Student: A loop lysine stands out at this site on the head-to-tail stopper from unclassified Dolichocephalovirinae. How does the nanobody meet it?

The target sequence: MRAILRRAIRQAFLALGDIPVKATYKVKTSDSVYDPETGTSSTPSQLIDLPLVAFTRFTVKEMDRDPKIAAKDVKVLFPMEDLGREPSEDDTVIDNKGREWEIVRVLGEPSEQLGMLQCRLS

The starting nanobody: QVQLVESGGGLVQAGGSLRLSCAASGFTLSKTSTYWYRQAPGKEREWVAAIYKGGGGTRYADSVKGRFTISRDNAKNTVYLQMNSLKPEDTAVYYCNVDAKNDYGPRVSYWGQGTQVTVSA

Computed backbone of the complex, before any changes:
């Protein structure tokens, strides 16, 4: 069942032609890395390539039902199998123009095969 | 510790105006989205207005569009709700709400104690 659904979702994205774009999912880790040369700490990031990502608008009906969706928020859609991990509100999406989008919420859907995120420009 | 304190409620005649304040301590309101909700007796709490962090702007419930304005004063760490052209159906306890999330913790919803607004016919 899930394998059939994964193939159907991928075929749907491929059928959209030029609408999906490549994007990068930036995983934020909790561990700080101390740099003794500079005396500073940083939190390292992992980058995951997402080959098929759709950036869409929330509908007026969706926004009317949910006051936590800002007008300029976007819905980011992708085949979940391309991520290889659970998405997190701590993470970031980098679009094909290099803009960084904060993940405001991870949106659920019953199949769990379609990644759905509420994102806001940083 | 995080605290939200609403003020500015009271009794006003229909057509009048009130300005509600939500003063925050323990965090910075400009770095988070702030919401106003209201609850009339016997009814479910309903959303009224939002001011979003960053470039997210503002939004209003249809029942208050054109009459209410949400704003933020960063120097006072306070969010306001200017309520004009008040109607008896605006009578409710008004609550401010902030959803705050640290980098790795759960999102936590903070609420003030509420301020009563009563609009007489």
């Amino acid at each position: 069942m899930r394998a059939i659904l994964r193939r159907a979702i991928r075929q749907a994205f491929l059928a959209l032609g030029d609408i999906p774009v490549k994007a990068t999912y930036k995983v934020k880790t909790s561990d700080s890395v101390y740099d003794p040369e500079t005396g500073t700490s940083s939190t390292p990031s992992q980058l995951i390539d997402l080959p098929l990502v759709a950036f869409t608008r929330f509908t007026v009906k969706e926004m009317d039902r949910d006051p936590k969706i800002a007008a300029k928020d976007v819905k980011v859609l992708f085949p979940m199998e391309d991520l290889g991990r659970e998405p997190s509100e701590d993470d970031t999406v980098i679009d094909n123009k290099g803009r960084e989008w904060e993940i405001v919420r991870v949106l659920g859907e019953p199949s769990e095969q379609l990644g759905m995120l509420q994102c806001r420009l940083s | 510790q995080v605290q939200l304190v609403e003020s500015g409620g009271g009794l006003v005649q229909a057509g009048g105006s009130l300005r509600l304040s939500c003063a925050a301590s323990g965090f910075t309101l400009s770095k988070t989205s702030t919401y106003w909700y209201r609850q009339a007796p016997g009814k479910e709490r309903e959303w009224v207005a939002a001011i979003y962090k960053g470039g997210g702007g503002t939004r209003y419930a249809d029942s208050v569009k054109g009459r209410f304005t949400i704003s933020r004063d960063n120097a006072k760490n306070t969010v306001y709700l200017q309520m004009n052209s008040l109607k008896p159906e605006d009578t409710a306890v008004y609550y401010c709400n902030v959803d705050a999330k640290n980098d790795y913790g759960p999102r936590v919803s903070y609420w003030g104690q509420g301020t009563q607004v009563t609009v007489s016919a």

Tutor: The structures and outcomes here are all computed, and none has been measured. Numbering runs sequentially along each chain, without an antibody scheme.

That lysine is Lys68. The binder's Tyr35 and Tyr52 rest against it, and its Asp99 forms a salt bridge with it. Along the same stretch of target, binder Trp47 meets Pro67, while binder Tyr52 and Arg59 hydrogen-bond to the backbone. Elsewhere, the binder's Lys53, Lys101, Asp103 and Arg107 pair with the target's Glu102, Asp90, Lys28 and Glu89, respectively. Each round is compared with the baseline, meaning the best design so far.

Student: Do Pro106Ile and Ser109Glu, made together, do anything to binding at all?

Tutor: Yes, they are predicted to strengthen it, and both enter the baseline. In CDR3, Ser109 has no lasting contact, whereas the longer, negatively charged glutamate forms a salt bridge with target Lys68. Position 106 has no steady partner before or after. Binder Arg59 also gains contact with target Ala70. The new charge pair is a plausible explanation, but neither mutation is tested alone.

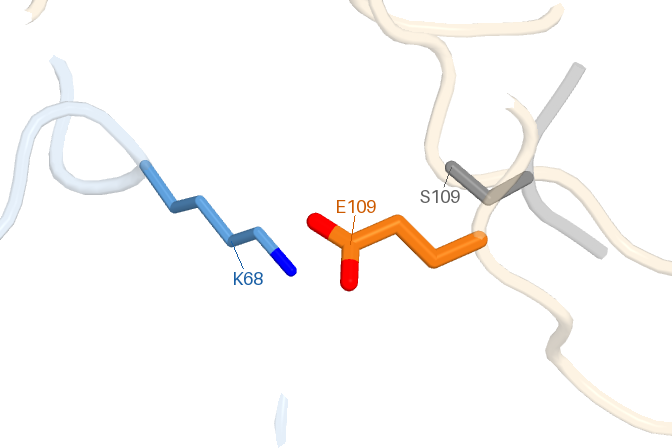
Ser109Glu beside target Lys68, with the old side chain in gray, the new one in orange and the target in blue. These views use one predicted model apiece and draw its polar contacts as dashes; the description keeps to bonds found in a majority of the models.

Student: Is complex formation favored or disfavored by Arg107Lys?

Tutor: Neither, by prediction, so the baseline keeps arginine. This CDR3 arginine lies against target Glu89 and forms a salt bridge with it. Lysine gives up the packing but keeps the bridge, and hydrogen-bonds to the backbone of target Val104. Either positive side chain seems to serve.

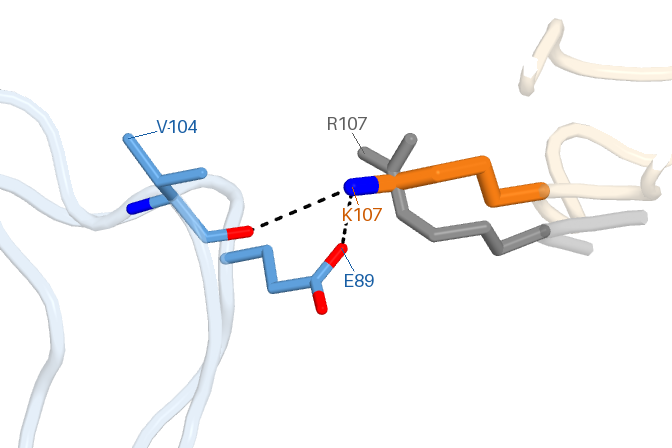
Arg107Lys with target Glu89 and Val104.

Student: What is the expected effect of Arg107Leu?

Tutor: It is expected to diminish binding greatly, and is dropped. The variant cannot be placed reliably on the target, so its contacts are unknown. Leucine has no charge to pair with target Glu89, and since lysine is tolerated, the lost charge is the likely cause.

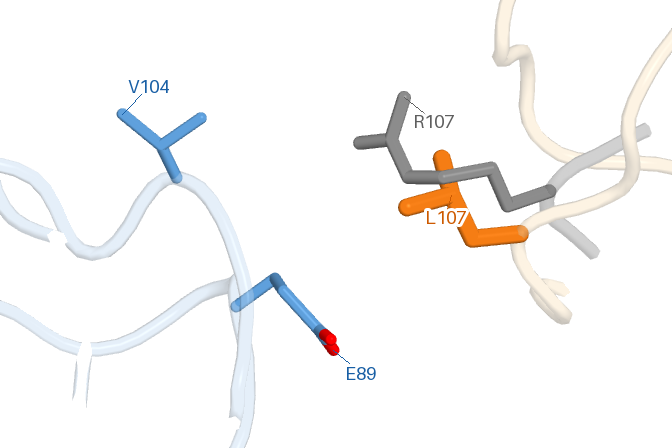
Arg107Leu with target Glu89 and Val104.

Student: Does Tyr52Val improve complementarity at the interface?

Tutor: No, predicted binding worsens sharply, and tyrosine stays. From CDR2, Tyr52 nestles against target Lys68, Ile69, Ala70 and Arg120, and hydrogen-bonds to the backbone of Pro67 and Ile69. The valine variant has no dependable pose. A short, branched side chain without a hydroxyl presumably cannot do either job.

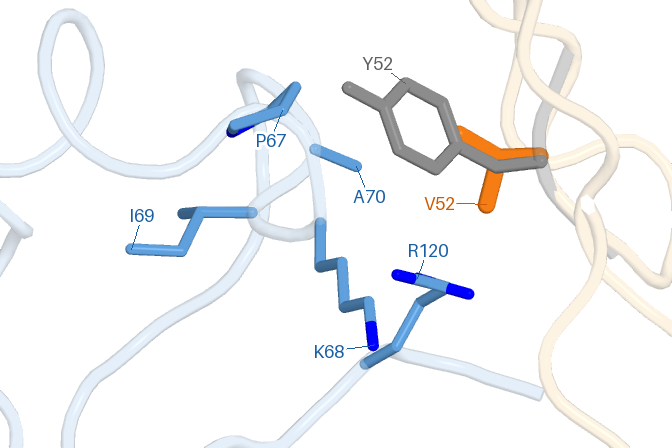
Tyr52Val, laid onto the earlier design's pose, with target Pro67, Lys68, Ile69, Ala70 and Arg120.

Student: Tell me whether Tyr52Ala binds better or worse than the baseline.

Tutor: Far worse in the prediction, so it is set aside. No convincing complex emerges. Alanine reduces the side chain to a methyl group, which probably leaves the ring's space empty and the target backbone without its hydrogen-bond partner.

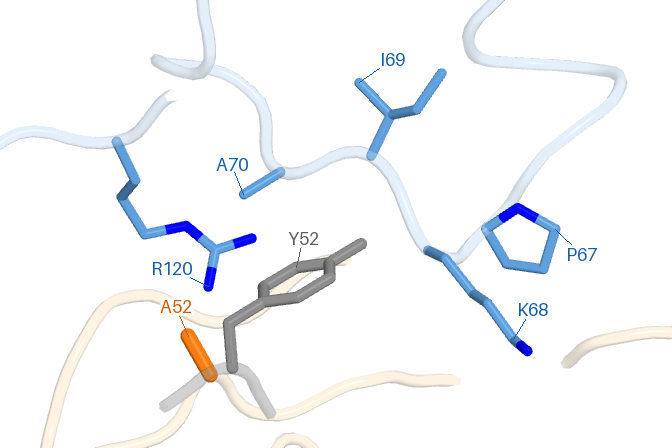
Tyr52Ala, superimposed on the earlier design's pose, with target Pro67 through Ala70 and Arg120.

Student: Does combining Gly55Ile with Arg107Leu hurt binding?

Tutor: Yes, it hurts modelled binding badly, and neither is kept. In the baseline, CDR2's Gly55 grazes target Leu121 and Arg107 pairs with target Glu89, while the variant's placement is uncertain. Arg107Leu is already very damaging alone, so this says little about isoleucine beyond its failure to rescue the design.

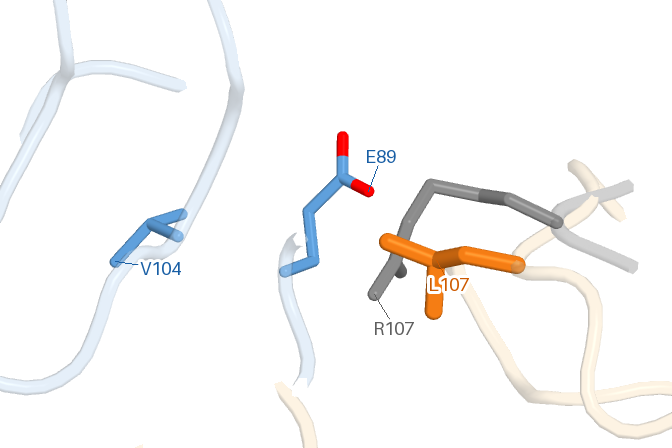
The Arg107Leu mutation of this pair, with target Glu89 and Val104.

Student: Do Ala50Pro and Tyr52Gly together change binding?

Tutor: Yes, they are predicted to weaken it greatly, and the baseline stands. Ala50, in CDR2, only brushes target Pro67, while Tyr52 has the extensive contacts described earlier. The variant yields no trustworthy arrangement. Losing the tyrosine could be enough to explain that, though proline might also distort the binder's backbone.

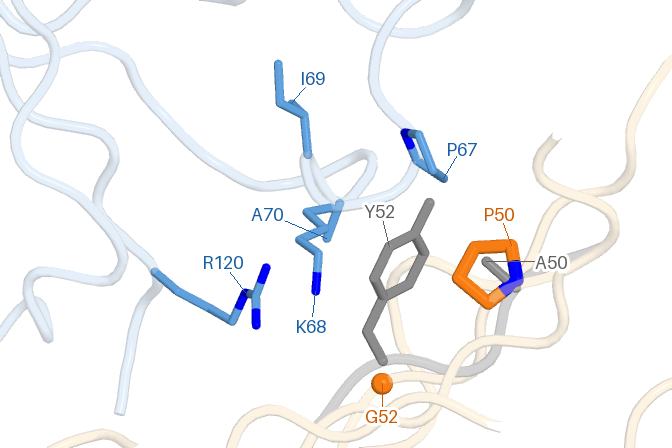
Tyr52Gly and Ala50Pro with target Pro67 through Ala70 and Arg120.

Student: Is the complex favored or disfavored by Ser33Thr with Gly55Tyr?

Tutor: Disfavored, as computed, so both are discarded. In CDR1, serine and threonine alike just reach target Arg120. Position 55 trades a faint contact with target Leu121 for an equally faint one with Lys72. The added bulk gains no firm contact, but that neither explains the decline nor shows which mutation causes it.

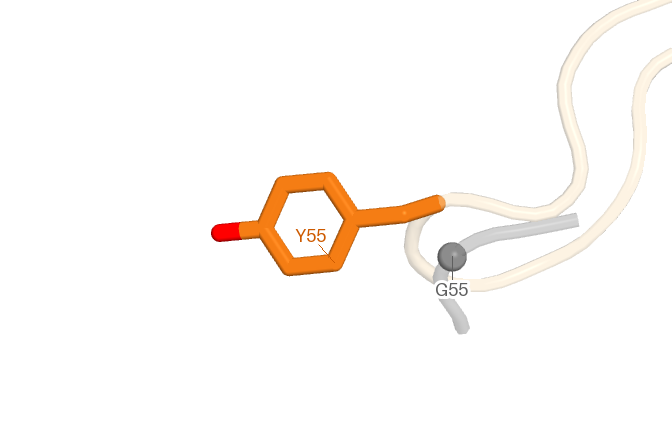
Gly55Tyr, with no target residue close enough to be drawn.

Student: In short, what should I expect from Lys53Phe?

Tutor: It is expected to enhance binding, and it joins the baseline. This CDR2 lysine forms a salt bridge with target Glu102, and its backbone hydrogen-bonds to target Arg120. Phenylalanine exchanges those for packing against target Val104 and Arg120. A flat, nonpolar ring suits both valine and the long arginine side chain, and that may be worth more here than a charge pair competing with water.

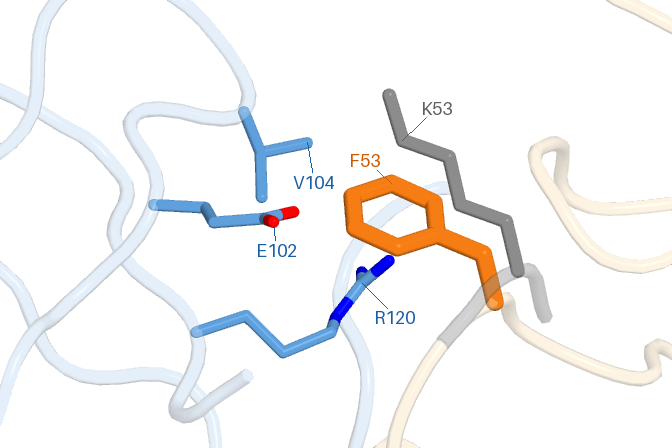
Lys53Phe with target Glu102, Val104 and Arg120.

Student: Do Phe53Arg and Arg59Leu improve the fit?

Tutor: No, predicted binding becomes far worse, and neither carries forward. There is no reliable pose to inspect. The pair removes the ring from target Val104 and Arg120, along with the CDR2 arginine that hydrogen-bonds to the backbone of target Met63 and Ile69. Leucine's side chain cannot donate such bonds, but either loss could contribute.

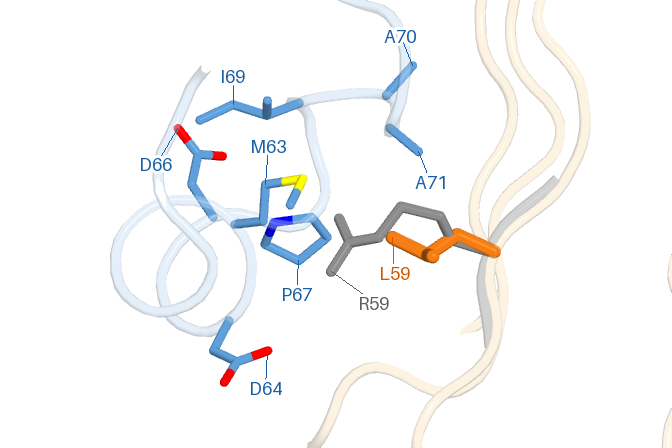
Arg59Leu, laid onto the earlier design's pose, with target residues including Met63, Ile69 and Ala70.

Student: Does Arg59Ser alone leave binding better or worse?

Tutor: Worse, according to the prediction, so arginine remains. Besides its hydrogen bonds, Arg59 leans on target Met63 and Ala70. Serine makes no persistent contact, probably because it is too short. Binder Tyr52 also loses its bond to the backbone of target Ile69, suggesting that Arg59 helps hold neighboring contacts in place.

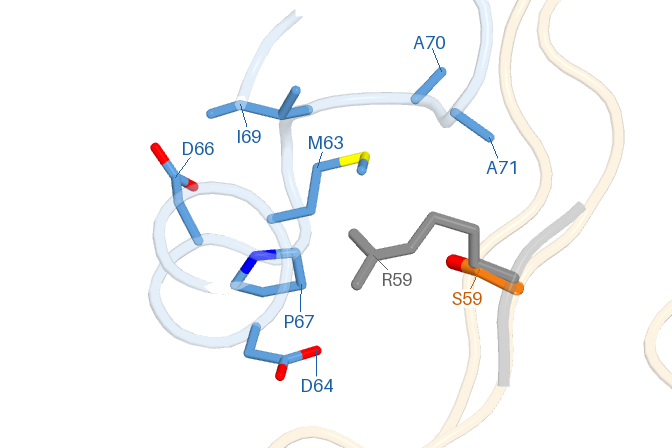
Arg59Ser with target residues including Met63, Ile69 and Ala70.

Student: Does Arg59Gln hurt binding?

Tutor: Yes, it hurts computed binding and is not adopted. Glutamine merely skims target Pro67, Ile69 and Ala71, without arginine's bonds to the target backbone. Although it is longer than serine and can donate hydrogen bonds, this position seems to need arginine's reach and broad, charged tip.

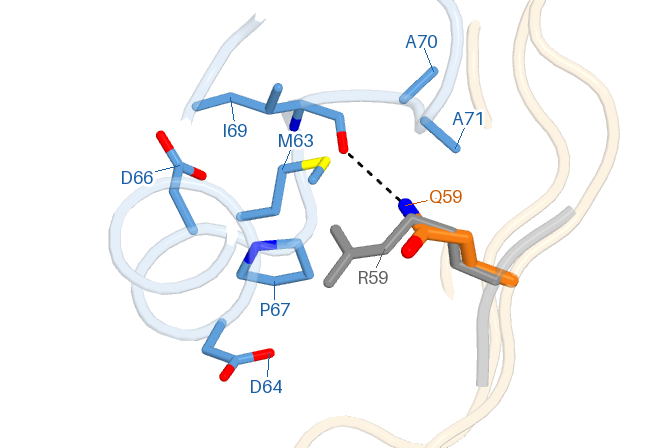
Arg59Gln with target residues including Met63, Pro67, Ile69 and Ala71.

Student: Does Phe53Tyr do anything to binding?

Tutor: Yes, it is predicted to weaken it, so phenylalanine stays. Where Phe53 sits against target Val104 and Arg120, tyrosine makes only glancing contact with them and Glu102. The sole chemical difference is a hydroxyl, which may keep the ring from settling in without earning a hydrogen bond in return.

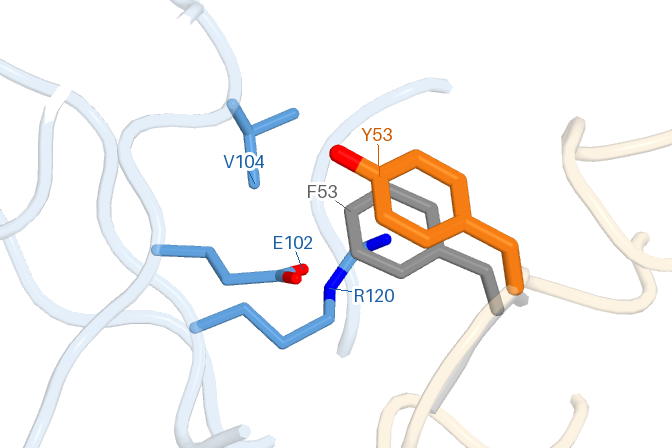
Phe53Tyr with target Glu102, Val104 and Arg120.

Student: Is complex formation favored or disfavored by Gly55Asn?

Tutor: Favored in the prediction, making this the new baseline. Glycine hardly reaches target Leu121, but asparagine rests against it, and their backbones form a hydrogen bond. Binder Phe53 also gains packing with target Glu102, while binder Arg59 loses its packing with target Ala70. Since the new bond uses backbone atoms, the side chain may help partly by settling CDR2 into a suitable shape.

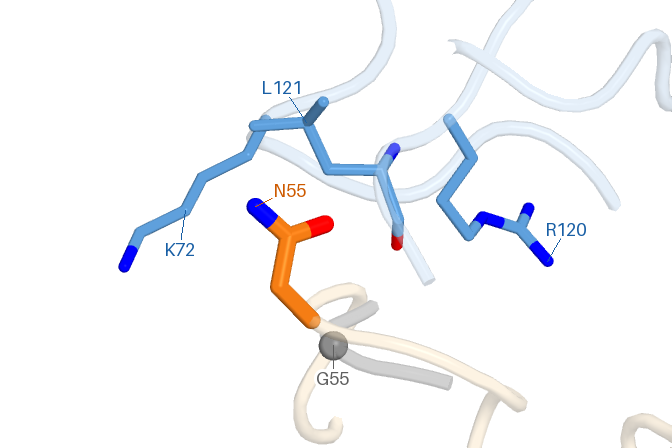
Gly55Asn with target Lys72, Arg120 and Leu121.

Student: What is the expected effect of Asp103Pro?

Tutor: Essentially no effect is expected, and the baseline keeps aspartate. Although this CDR3 residue pairs with target Lys28 in the starting model, it has no stable contact in the current baseline, and proline has none either. That probably explains why such a different side chain is tolerated.

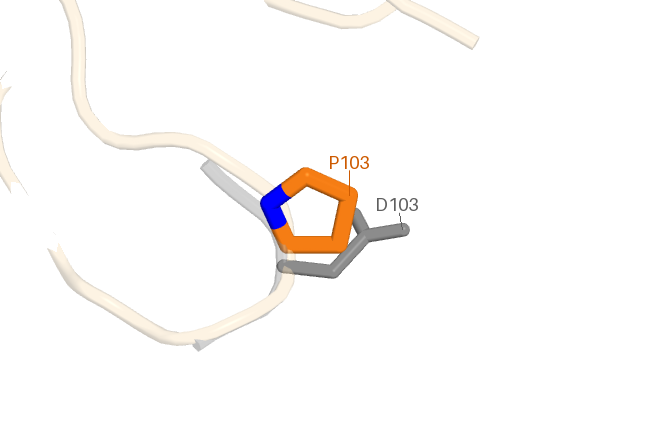
Asp103Pro, with no target residue near enough to be shown.

Student: Does Tyr52His improve complementarity?

Tutor: No, modelled binding worsens greatly, and tyrosine is retained. Histidine keeps the hydrogen bond to target Pro67's backbone and still meets Lys68, Ala70 and Arg120, but loses both the bond and the packing with Ile69. Binder Phe53 also loses its packing with target Glu102. Even a polar aromatic ring falls short, which suggests that tyrosine's length and hydroxyl placement matter.

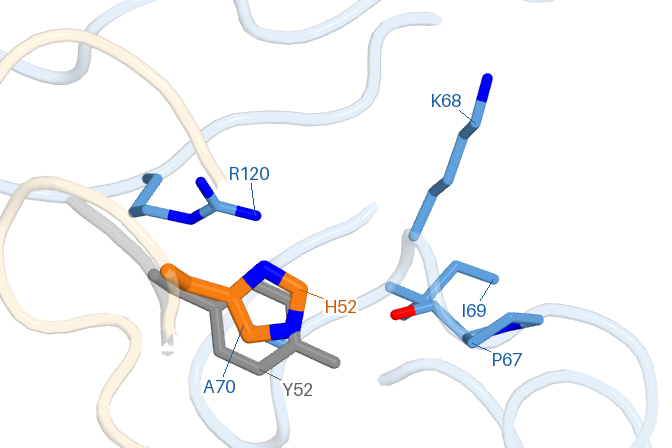
Tyr52His with target Pro67, Lys68, Ile69, Ala70 and Arg120.

Student: Does Gly56Trp hurt binding?

Tutor: Yes, it is predicted to hurt severely, and is left out. This CDR2 glycine lightly touches target Ala70, Ala71 and Arg120, and with tryptophan no credible binding mode appears. There may be too little room for the large ring, or the loop may need glycine's flexibility.

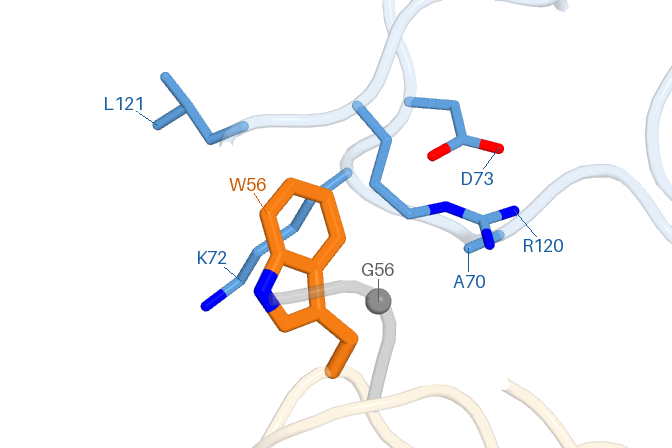
Gly56Trp with target Ala70, Lys72, Asp73, Arg120 and Leu121.

Student: Which design comes out best overall?

Tutor: The one carrying Lys53Phe, Gly55Asn, Pro106Ile and Ser109Glu. Its predicted binding is far better than the starting nanobody's, though confidence in the modelled interface is only moderate.

Its sequence: QVQLVESGGGLVQAGGSLRLSCAASGFTLSKTSTYWYRQAPGKEREWVAAIYFGNGGTRYADSVKGRFTISRDNAKNTVYLQMNSLKPEDTAVYYCNVDAKNDYGIRVEYWGQGTQVTVSA

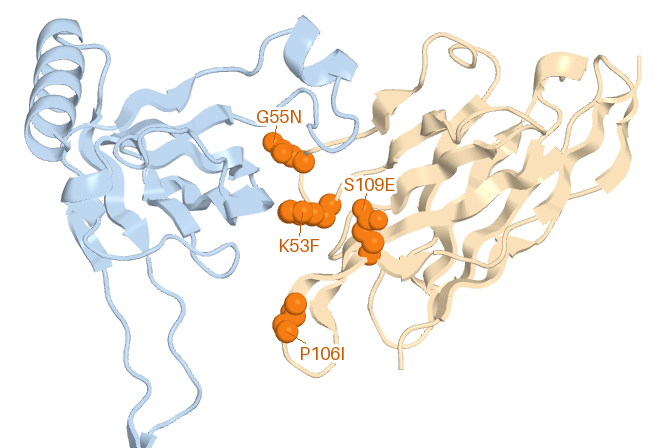
The whole final complex, with the target in pale blue, the binder in pale orange and the side chains that differ from the start as orange spheres.

Student: So what does this target want from a binder?

Tutor: The predictions favor a CDR2 that grips the target's backbone, with Tyr52 bonding to target Pro67 and Ile69, and Arg59 to target Met63, Ile69 and, in the final model, Asp66. They favor a nonpolar ring at binder position 53, against target Glu102, Val104 and Arg120, and asparagine at 55, against target Leu121.

Around these, they favor complementary charges: binder Asp99 and Glu109 for target Lys68, binder Lys101 for target Asp90, and arginine or lysine at 107 for target Glu89. Of those positions, only 107 is tested alone. The binder's Tyr35 and Trp47 add packing, and its Ser33 hydrogen-bonds to target Arg120, though their separate contributions are also unknown.

The changes to avoid, by these predictions, are replacing Tyr52, even with histidine, shortening Arg59, removing the positive charge at 107, adding a hydroxyl to Phe53, and putting a residue as bulky as tryptophan at 56.